The target is the TraR/DksA C4-type zinc finger protein from Actinomycetes.

Target sequence: MLLGLRAEVSARVERIEAELHTLTLSRADANDDDEHDPEGVTLSTEWSRLTGLAAQARSDLAEVLAALERWDAGSYGVCTRCGLQIPPERLEVRPFAEHCVACASKSR

Starting binder sequence: SELERLSAAQLRQKLADLRRRRRSLASLYRRRILAARQNSESTAELFREYDRKEEKIVAVMIAIERVLRRQQQ

Predicted starting complex, target first:
């Protein structure tokens, strides 16, 4: 599960960053201060969308890598607050969960 | 409480049903999250909904287990 998820998230990061690189080159061509261009507005909107997606994808990758460290240490699937096993069903929905649902509900 | 009126066999049956419900809940939300990602939709509310529903199931399971321990003393 975790190794397959690492591969998927890594590929998503690479794809989004490639799109951002392409868009960066397009914005360099559209650099004109007195231009009220719908393409310029469209590129800025796309930049904001892709930047947000990249940030989320990098965060997901960091969480996968941290889960792999817990796996190597023998603590993946163990609630860090109470020490009990996190149910496999919860890990299927939230692969990065560090708490069982009871402990997660107490976090404020 | 109403749980304390039940026999140990009835309580174990309720636990088995709750375990099945937890498995079904997880399967449902895995599918909903996948579909939302495929449609470029937010998943944050789906995760919160899952957590709330899972918490309710687990709270009842804990209550049942507490009653079962008392009946075995």
């Amino acid at each position: 599960m975790l190794l397959g998820l690492r591969a998927e998230v890594s590929a998503r990061v690479e794809r989004i960053e490639a799109e951002l690189h392409t868009l960066t080159l397009s914005r360099a061509d559209a650099n004109d201060d007195d231009e009220h261009d719908p393409e310029g507005v469209t590129l800025s909107t796309e930049w904001s969308r892709l930047t947000g997606l990249a940030a989320q994808a990098r965060s997901d990758l960091a969480e996968v890598l941290a889960a792999l460290e817990r796996w190597d240490a023998g603590s993946y699937g163990v609630c860090t607050r109470c020490g009990l096993q996190i149910p496999p069903e919860r890990l299927e929905v939230r692969p990065f969960a560090e708490h069982c649902v009871a402990c997660a509900s107490k976090s404020r | 409480s109403e749980l304390e009126r039940l026999s140990a066999a009835q309580l174990r049956q309720k636990l088995a049903d709750l375990r099945r419900r937890r498995r079904s809940l997880a399967s449902l939300y895995r599918r909903r999250i996948l579909a939302a990602r495929q449609n470029s939709e937010s998943t944050a509310e789906l995760f919160r909904e899952y957590d709330r529903k899972e918490e309710k199931i687990v709270a009842v399971m804990i209550a049942i287990e507490r009653v079962l321990r008392r009946q075995q003393q």

Every structure and every effect on binding described here is a computer prediction, and none has been measured.

## Mutant 1: R22H/R37H

Both mutations lie in the binder's first helix. Arg22 rests on target Pro87 and forms a salt bridge with target Glu89, while Arg37 has no steady partner. The mutant is a better predicted binder and becomes the working design.

His22 sits against target Pro87 and Glu89. His37 packs and hydrogen-bonds with target Arg12 and makes a backbone hydrogen bond with target Arg15. Binder Tyr50 also gains a hydrogen bond to the backbone of target Glu89. A largely neutral histidine may suit the arginine-rich patch better than another positive charge, though the two mutations cannot be judged separately.

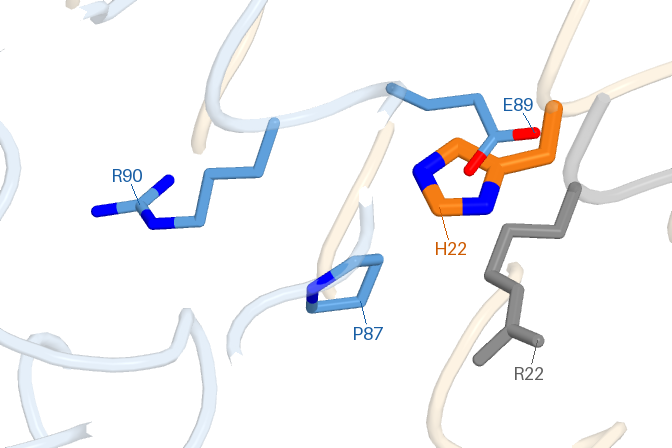
R22H beside target Pro87, Glu89 and Arg90, with the old side chain gray, the new one orange and target residues blue. Dashes in these pictures mark polar contacts in a single prediction; the text counts only contacts that most of the models share.

## Mutant 2: E41Y/Y50R/E54M

Glu41, in the binder's loop, grazes target Leu53. In the second helix, Tyr50 contacts target Glu89 and Val93, and Glu54 packs on target Arg90 and Val101, pairing its charge with Arg90. This combination underperforms badly in silico, with no reliable binding arrangement, and is dropped. Removing an acid and adding an arginine near target Arg90 plausibly turns attraction into repulsion.

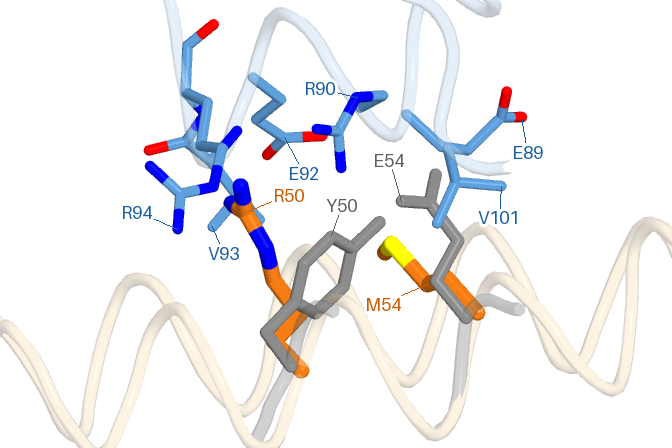
Y50R and E54M overlaid on the working design's pose, near target Glu89, Arg90, Val93 and Val101.

## Mutant 3: Y50F

Binder Tyr50 hydrogen-bonds to the backbone of target Glu89 and leans on target Val93. Phenylalanine keeps its ring without the hydroxyl. Predicted binding is about the same, so Tyr50 stays.

Phe50 packs against target Arg90 and Val93, while binder His37 loses its hydrogen bond to target Arg12. Ring packing appears to matter more here than the hydroxyl.

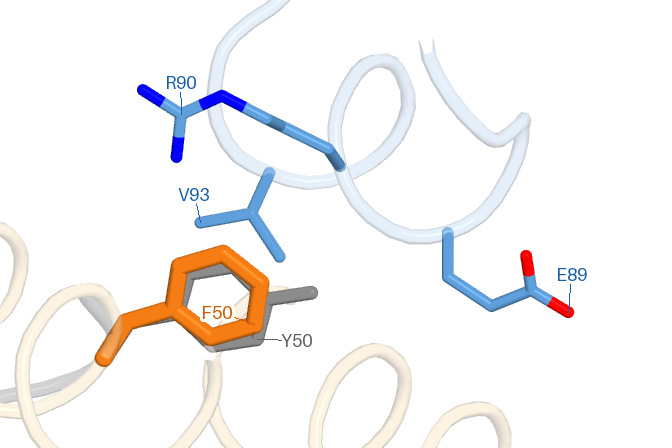
Y50F with target Glu89, Arg90 and Val93.

## Mutant 4: Y29N/D51W

Tyr29, in the binder's first helix, covers target Val93, and Asp51, in the second, forms salt bridges with target Arg90 and Arg94. The result is a far poorer predicted binder that cannot be placed with confidence, and it is discarded. Asparagine offers little nonpolar surface to a valine, and tryptophan replaces a small acid with uncharged bulk. Either could be responsible.

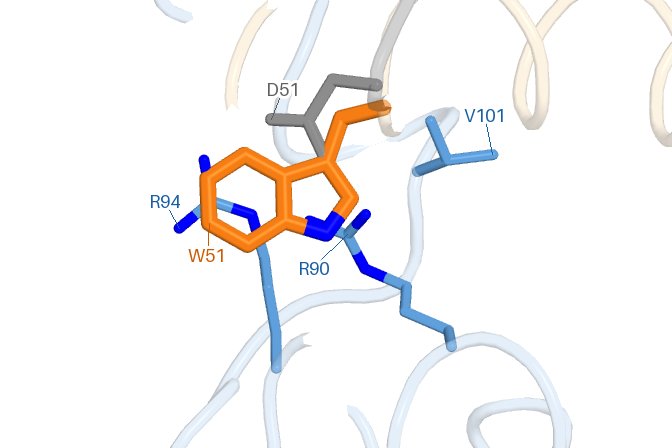
D51W superimposed on the working design's pose, with target Arg90, Arg94 and Val101.

## Mutant 5: Y29L/E54R/E55K

Binder Tyr29 touches target Val93, Glu54 contacts target Arg90 and Val101, and Glu55 hydrogen-bonds to target Ser105. In silico the mutant underperforms by a wide margin, leaving the working design unchanged.

No dependable pose emerges. Two charge reversals facing a positive surface are the likeliest cause, although the lost ring at position 29 may contribute.

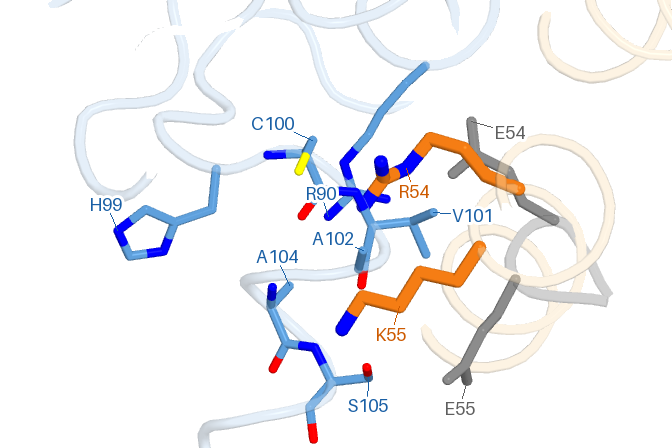
E54R and E55K laid onto the working design's pose, near target Arg90, Val101 and Ser105.

## Mutant 6: D51E/V58G

On the binder's second helix, Asp51 pairs with target Arg90 and Arg94, and Val58 packs against target Val101. The mutant is a poorer predicted binder and is not kept.

Glu51 preserves both salt bridges and adds packing on target Arg94, but Gly58 hardly reaches target Val101. Binder His37 also loses its backbone hydrogen bond with target Arg15. Suspicion falls mainly on the glycine, which removes a hydrophobic contact and tends to destabilize helices.

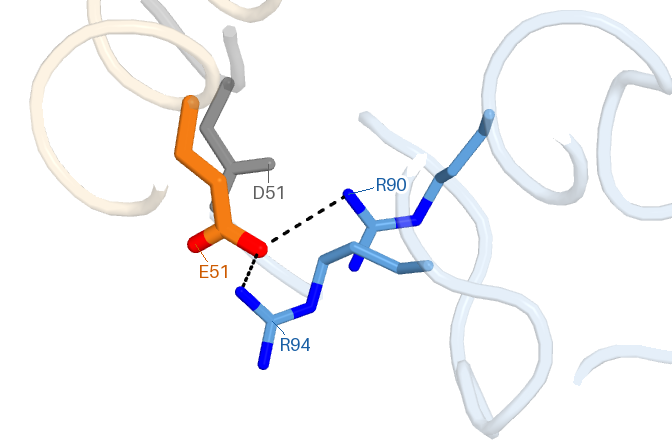
D51E with target Arg90 and Arg94.

## Mutant 7: H37R/E41D/F47L

Binder His37 engages target Arg12 and Arg15, Glu41 brushes target Leu53, and Phe47, in the second helix, lies on target Val93 and Arg94. The mutant performs about as well in silico as the working design, which is retained.

Arg37 brings a like charge close to target Arg12, Asp41 has no steady contact, and Leu47 keeps the phenylalanine's partners. Binder Arg30 lets go of target Glu92, and binder Ser40 loses a backbone hydrogen bond with target Arg49. The contacts do not explain why these losses cost so little, but they caution against treating His37 as essential.

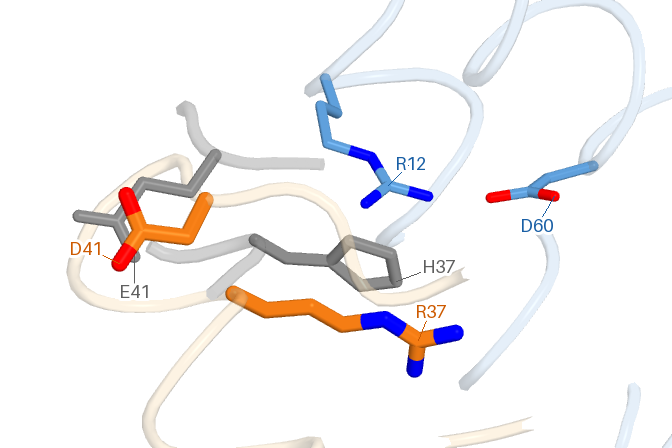
H37R and E41D with target Arg12 and Asp60.

## Mutant 8: H37D/S40W/F47W

Binder His37 contacts target Arg12 and Arg15, loop residue Ser40 makes a backbone hydrogen bond with target Arg49, and Phe47 packs on target Val93 and Arg94. Together the mutations give a much poorer predicted binder with no settled pose, and none is adopted. An aspartate near arginines looks attractive, but two tryptophans may be more than the interface can accommodate.

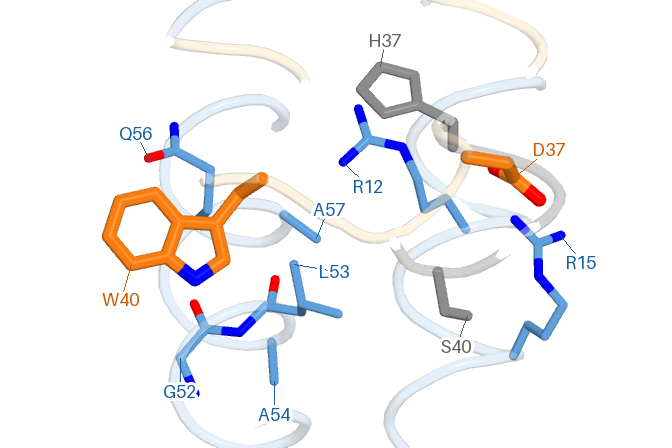
S40W and H37D overlaid on the working design's pose, near target Arg12, Arg15 and Leu53.

## Mutant 9: F47L/A59M/E65M

All three sites are on the binder's second helix. Phe47 rests on target Val93 and Arg94, while Ala59 and Glu65 make no lasting contact. This mutant outperforms the working design in silico and replaces it.

Leu47 packs only on target Arg94, Met59 reaches target Ala102, and Met65 remains out of contact. Binder Glu55 gives up its hydrogen bond to target Ser105. The longer side chain at 59 plausibly extends the hydrophobic patch beside binder Val58, but no mutant tests it alone.

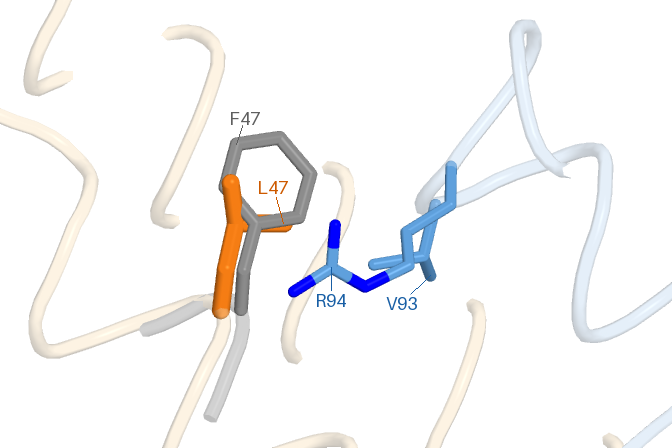
F47L with target Val93 and Arg94.

## Mutant 10: L34I

Leu34, in the binder's first helix, only skims target Glu8. Swapping it for its isomer leaves predicted binding essentially unchanged, and Leu34 stays. Ile34 has no steady target contact, suggesting that this position contributes little to the interface.

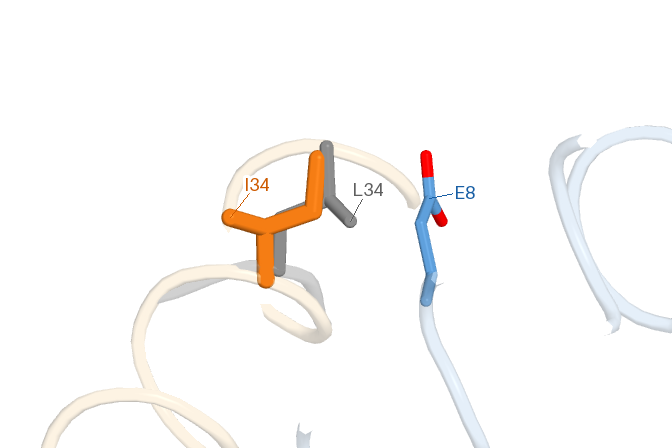
L34I with target Glu8.

## Mutant 11: Y50F

In the updated working design, Tyr50 still contacts the backbone of target Glu89 and packs on target Val93. Removing its hydroxyl yields a comparable predicted binder, so the mutation is not carried forward.

Phe50 again lies against target Arg90 and Val93. Binder Asp51 gains a salt bridge with target Arg108 while binder Arg23 loses one with target Glu92, changes that may offset each other.

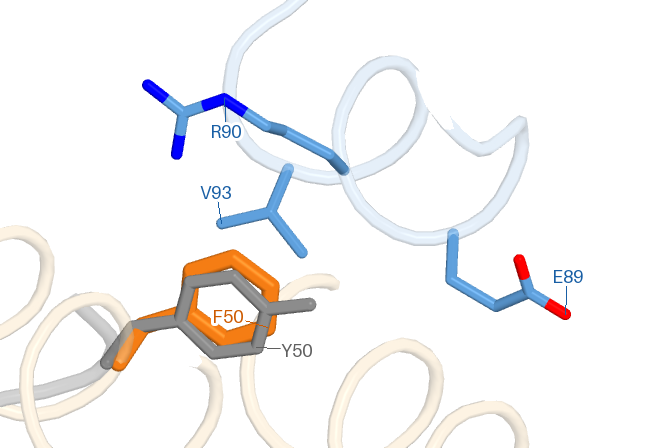
Y50F beside target Glu89, Arg90 and Val93.

## Mutant 12: R23Q/A26P/Y29D

Along the binder's first helix, Arg23 packs on target Glu89 and pairs with target Glu92, Ala26 touches target Glu89, and Tyr29 covers target Val93. The mutant underperforms severely in silico and is set aside.

It has no convincing pose, and each mutation offers a possible reason. Glutamine removes a complementary charge, proline disrupts helical hydrogen bonding, and aspartate puts a charge against a nonpolar valine.

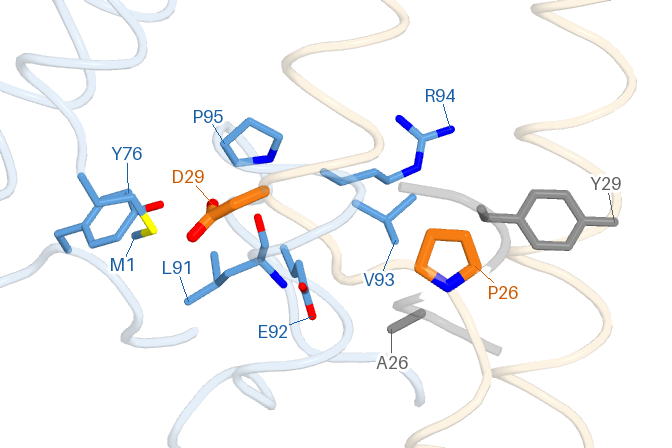
Y29D and A26P placed on the working design's pose, near target Glu92, Val93 and Arg94.

## Mutant 13: H37E/L47Q/M59R

Binder His37 meets target Arg12 and Arg15, Leu47 packs on target Arg94, and Met59 lies against target Ala102. This is a far poorer predicted binder, lacking a reliable pose, so the working design stands. Two hydrophobic contact residues become polar or charged at once, which may outweigh any attraction between Glu37 and the target's arginines.

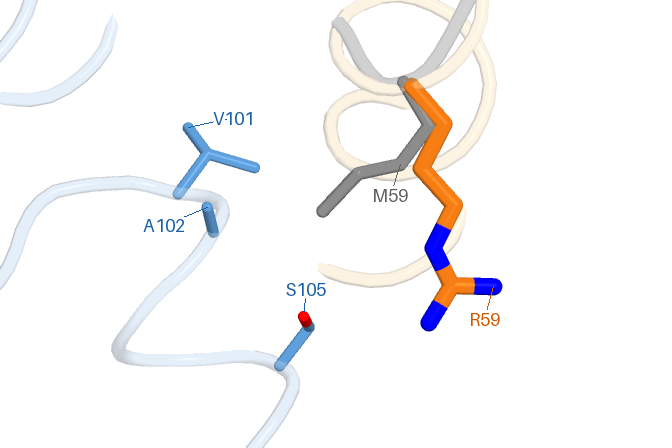
M59R overlaid on the working design's pose, with target Val101, Ala102 and Ser105.

## Mutant 14: H37F/E54L/I62R

Binder His37 hydrogen-bonds with target Arg12 and Arg15, and Glu54 contacts target Arg90 and Val101. Ile62, further along the second helix, just reaches target Ala102. The mutant underperforms heavily in silico, finds no clear pose and is dropped.

Leucine cannot replace the salt bridge to target Arg90, and phenylalanine cannot make histidine's side-chain hydrogen bond. Methionine, arginine and leucine at 54 all accompany large predicted losses, which suggests the acid matters, although other mutations are present each time.

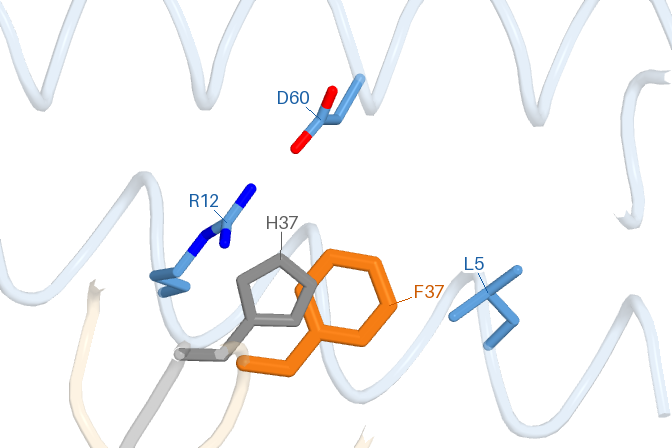
H37F with target Leu5, Arg12 and Asp60.

## Mutant 15: H22L/Y50I/M59I

Binder His22 sits on target Pro87 and Glu89, Tyr50 contacts target Glu89 and Val93, and Met59 touches target Ala102. The combination makes a much poorer predicted binder and is not adopted.

Its placement is uncertain, so the cause is too. Isoleucine branches close to the backbone and may reproduce neither the flat ring at 50 nor the flexible reach at 59. Hydrophobicity alone does not seem sufficient.

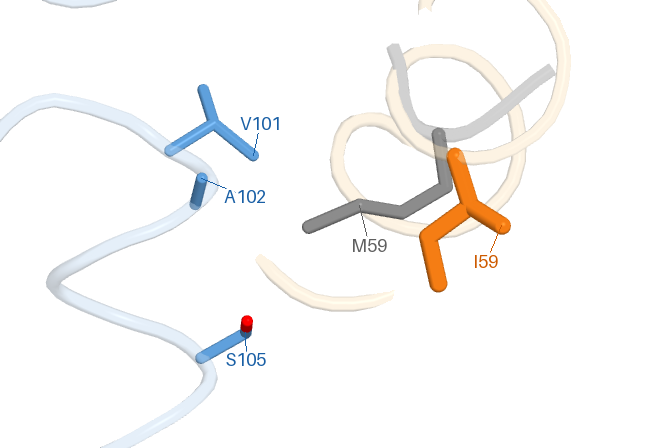
M59I superimposed on the working design's pose, with target Val101, Ala102 and Ser105.

## Mutant 16: S40L

Ser40, in the binder's loop, now hydrogen-bonds to target Arg15 and Glu19 and makes a backbone hydrogen bond with target Arg49. With leucine here, the mutant outperforms the working design in silico and takes its place.

Leu40 keeps the backbone bond and packs on target Arg15, while binder Gln38 gains a backbone hydrogen bond with that same arginine. This single mutation earns the credit. Arginine's stem is nonpolar, and covering it may be worth more than serine's hydrogen bonds, which compete with water. The tryptophan in mutant 8 may simply be too large.

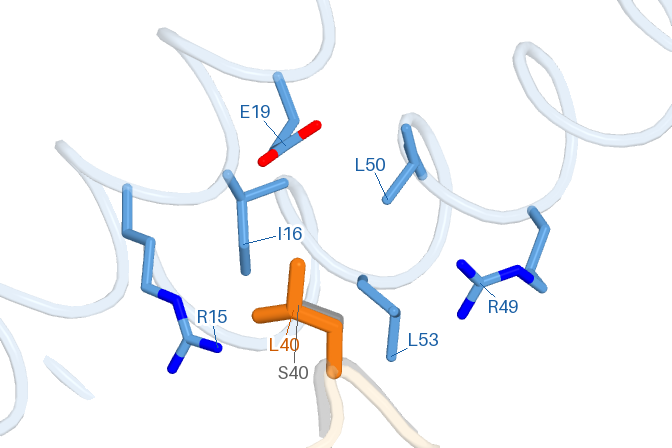
S40L among target Arg15, Ile16, Glu19, Arg49, Leu50 and Leu53.

## Mutant 17: R30F/D51N/E55Y

Binder Arg30 packs on target Glu92. Asp51 now forms salt bridges with target Arg90, Arg94 and Arg108, and Glu55 touches target Ser105 and also pairs with Arg108. The outcome is a far poorer predicted binder, and the working design is kept.

No trustworthy pose remains. All three mutations remove a charge facing an opposite one. Asparagine nearly matches aspartate in shape, so any harm at 51 probably comes from the lost charge.

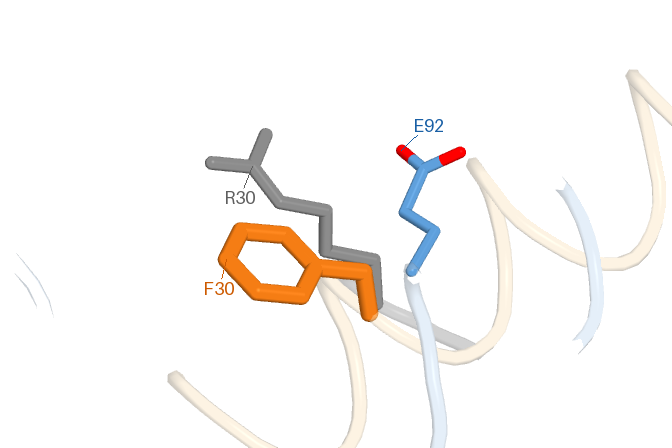
R30F laid onto the working design's pose, with target Glu92.

## Mutant 18: Y50F

With Leu40 in place, binder Tyr50 still hydrogen-bonds to the backbone of target Glu89 and packs on target Val93. The phenylalanine mutant neither outperforms nor underperforms in silico, and tyrosine is retained. Phe50 packs on target Arg90 and Val93, reinforcing the inference that the hydroxyl is dispensable.

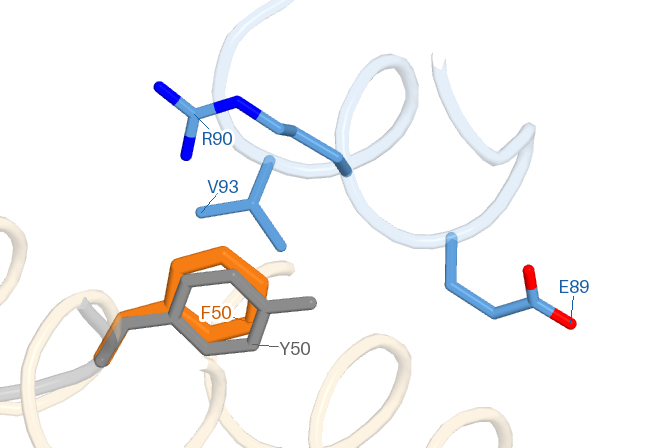
Y50F against target Glu89, Arg90 and Val93.

## The resulting design

The best design is mutant 16, which carries R22H/R37H/S40L/F47L/A59M/E65M. It is a far better predicted binder than the starting design, and its interface is modelled with confidence.

Final binder sequence: SELERLSAAQLRQKLADLRRRHRSLASLYRRRILAAHQNLESTAELLREYDRKEEKIVMVMIAIMRVLRRQQQ

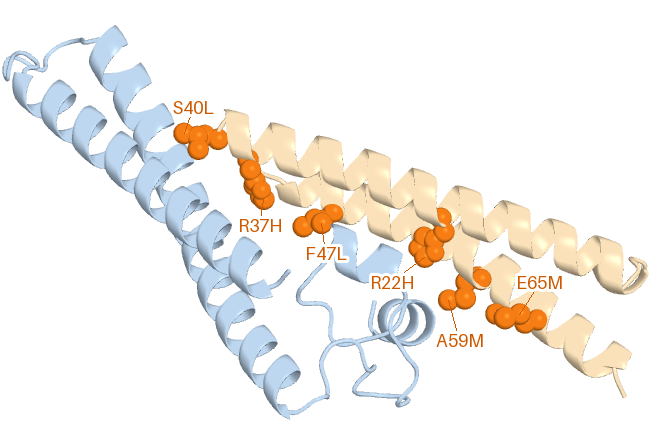
The whole final complex, with the target pale blue, the binder pale orange and side chains that differ from the start as orange spheres.

## What this target wants from a binder

The predictions favor acids at binder positions 51, 54 and 55, facing target Arg90, Arg94 and Arg108. The first helix supplies the opposite charge, with binder Arg23 and Arg30 meeting the acidic patch of target Glu89 and Glu92, and binder His22 and Ala26 packing alongside.

Around these charges, the predictions favor well-fitted nonpolar contacts. Binder Tyr29 and an aromatic ring at 50, either tyrosine or phenylalanine, cover target Val93. Leucine or phenylalanine at 47 lies along target Arg94, and binder Val58 and Met59 meet target Val101 and Ala102. Near the binder's loop, histidine at 37 suits target Arg12, though arginine can be tolerated. Leucine at 40, against target Arg15, is the one gain traced to a single mutation.

The predictions argue against neutralizing or reversing the second helix's acids, making hydrophobic contacts polar, crowding the interface with tryptophan, and putting proline or glycine in the contacting helices. These warnings come from combined mutations, so they are firmer as patterns than as verdicts on any one residue.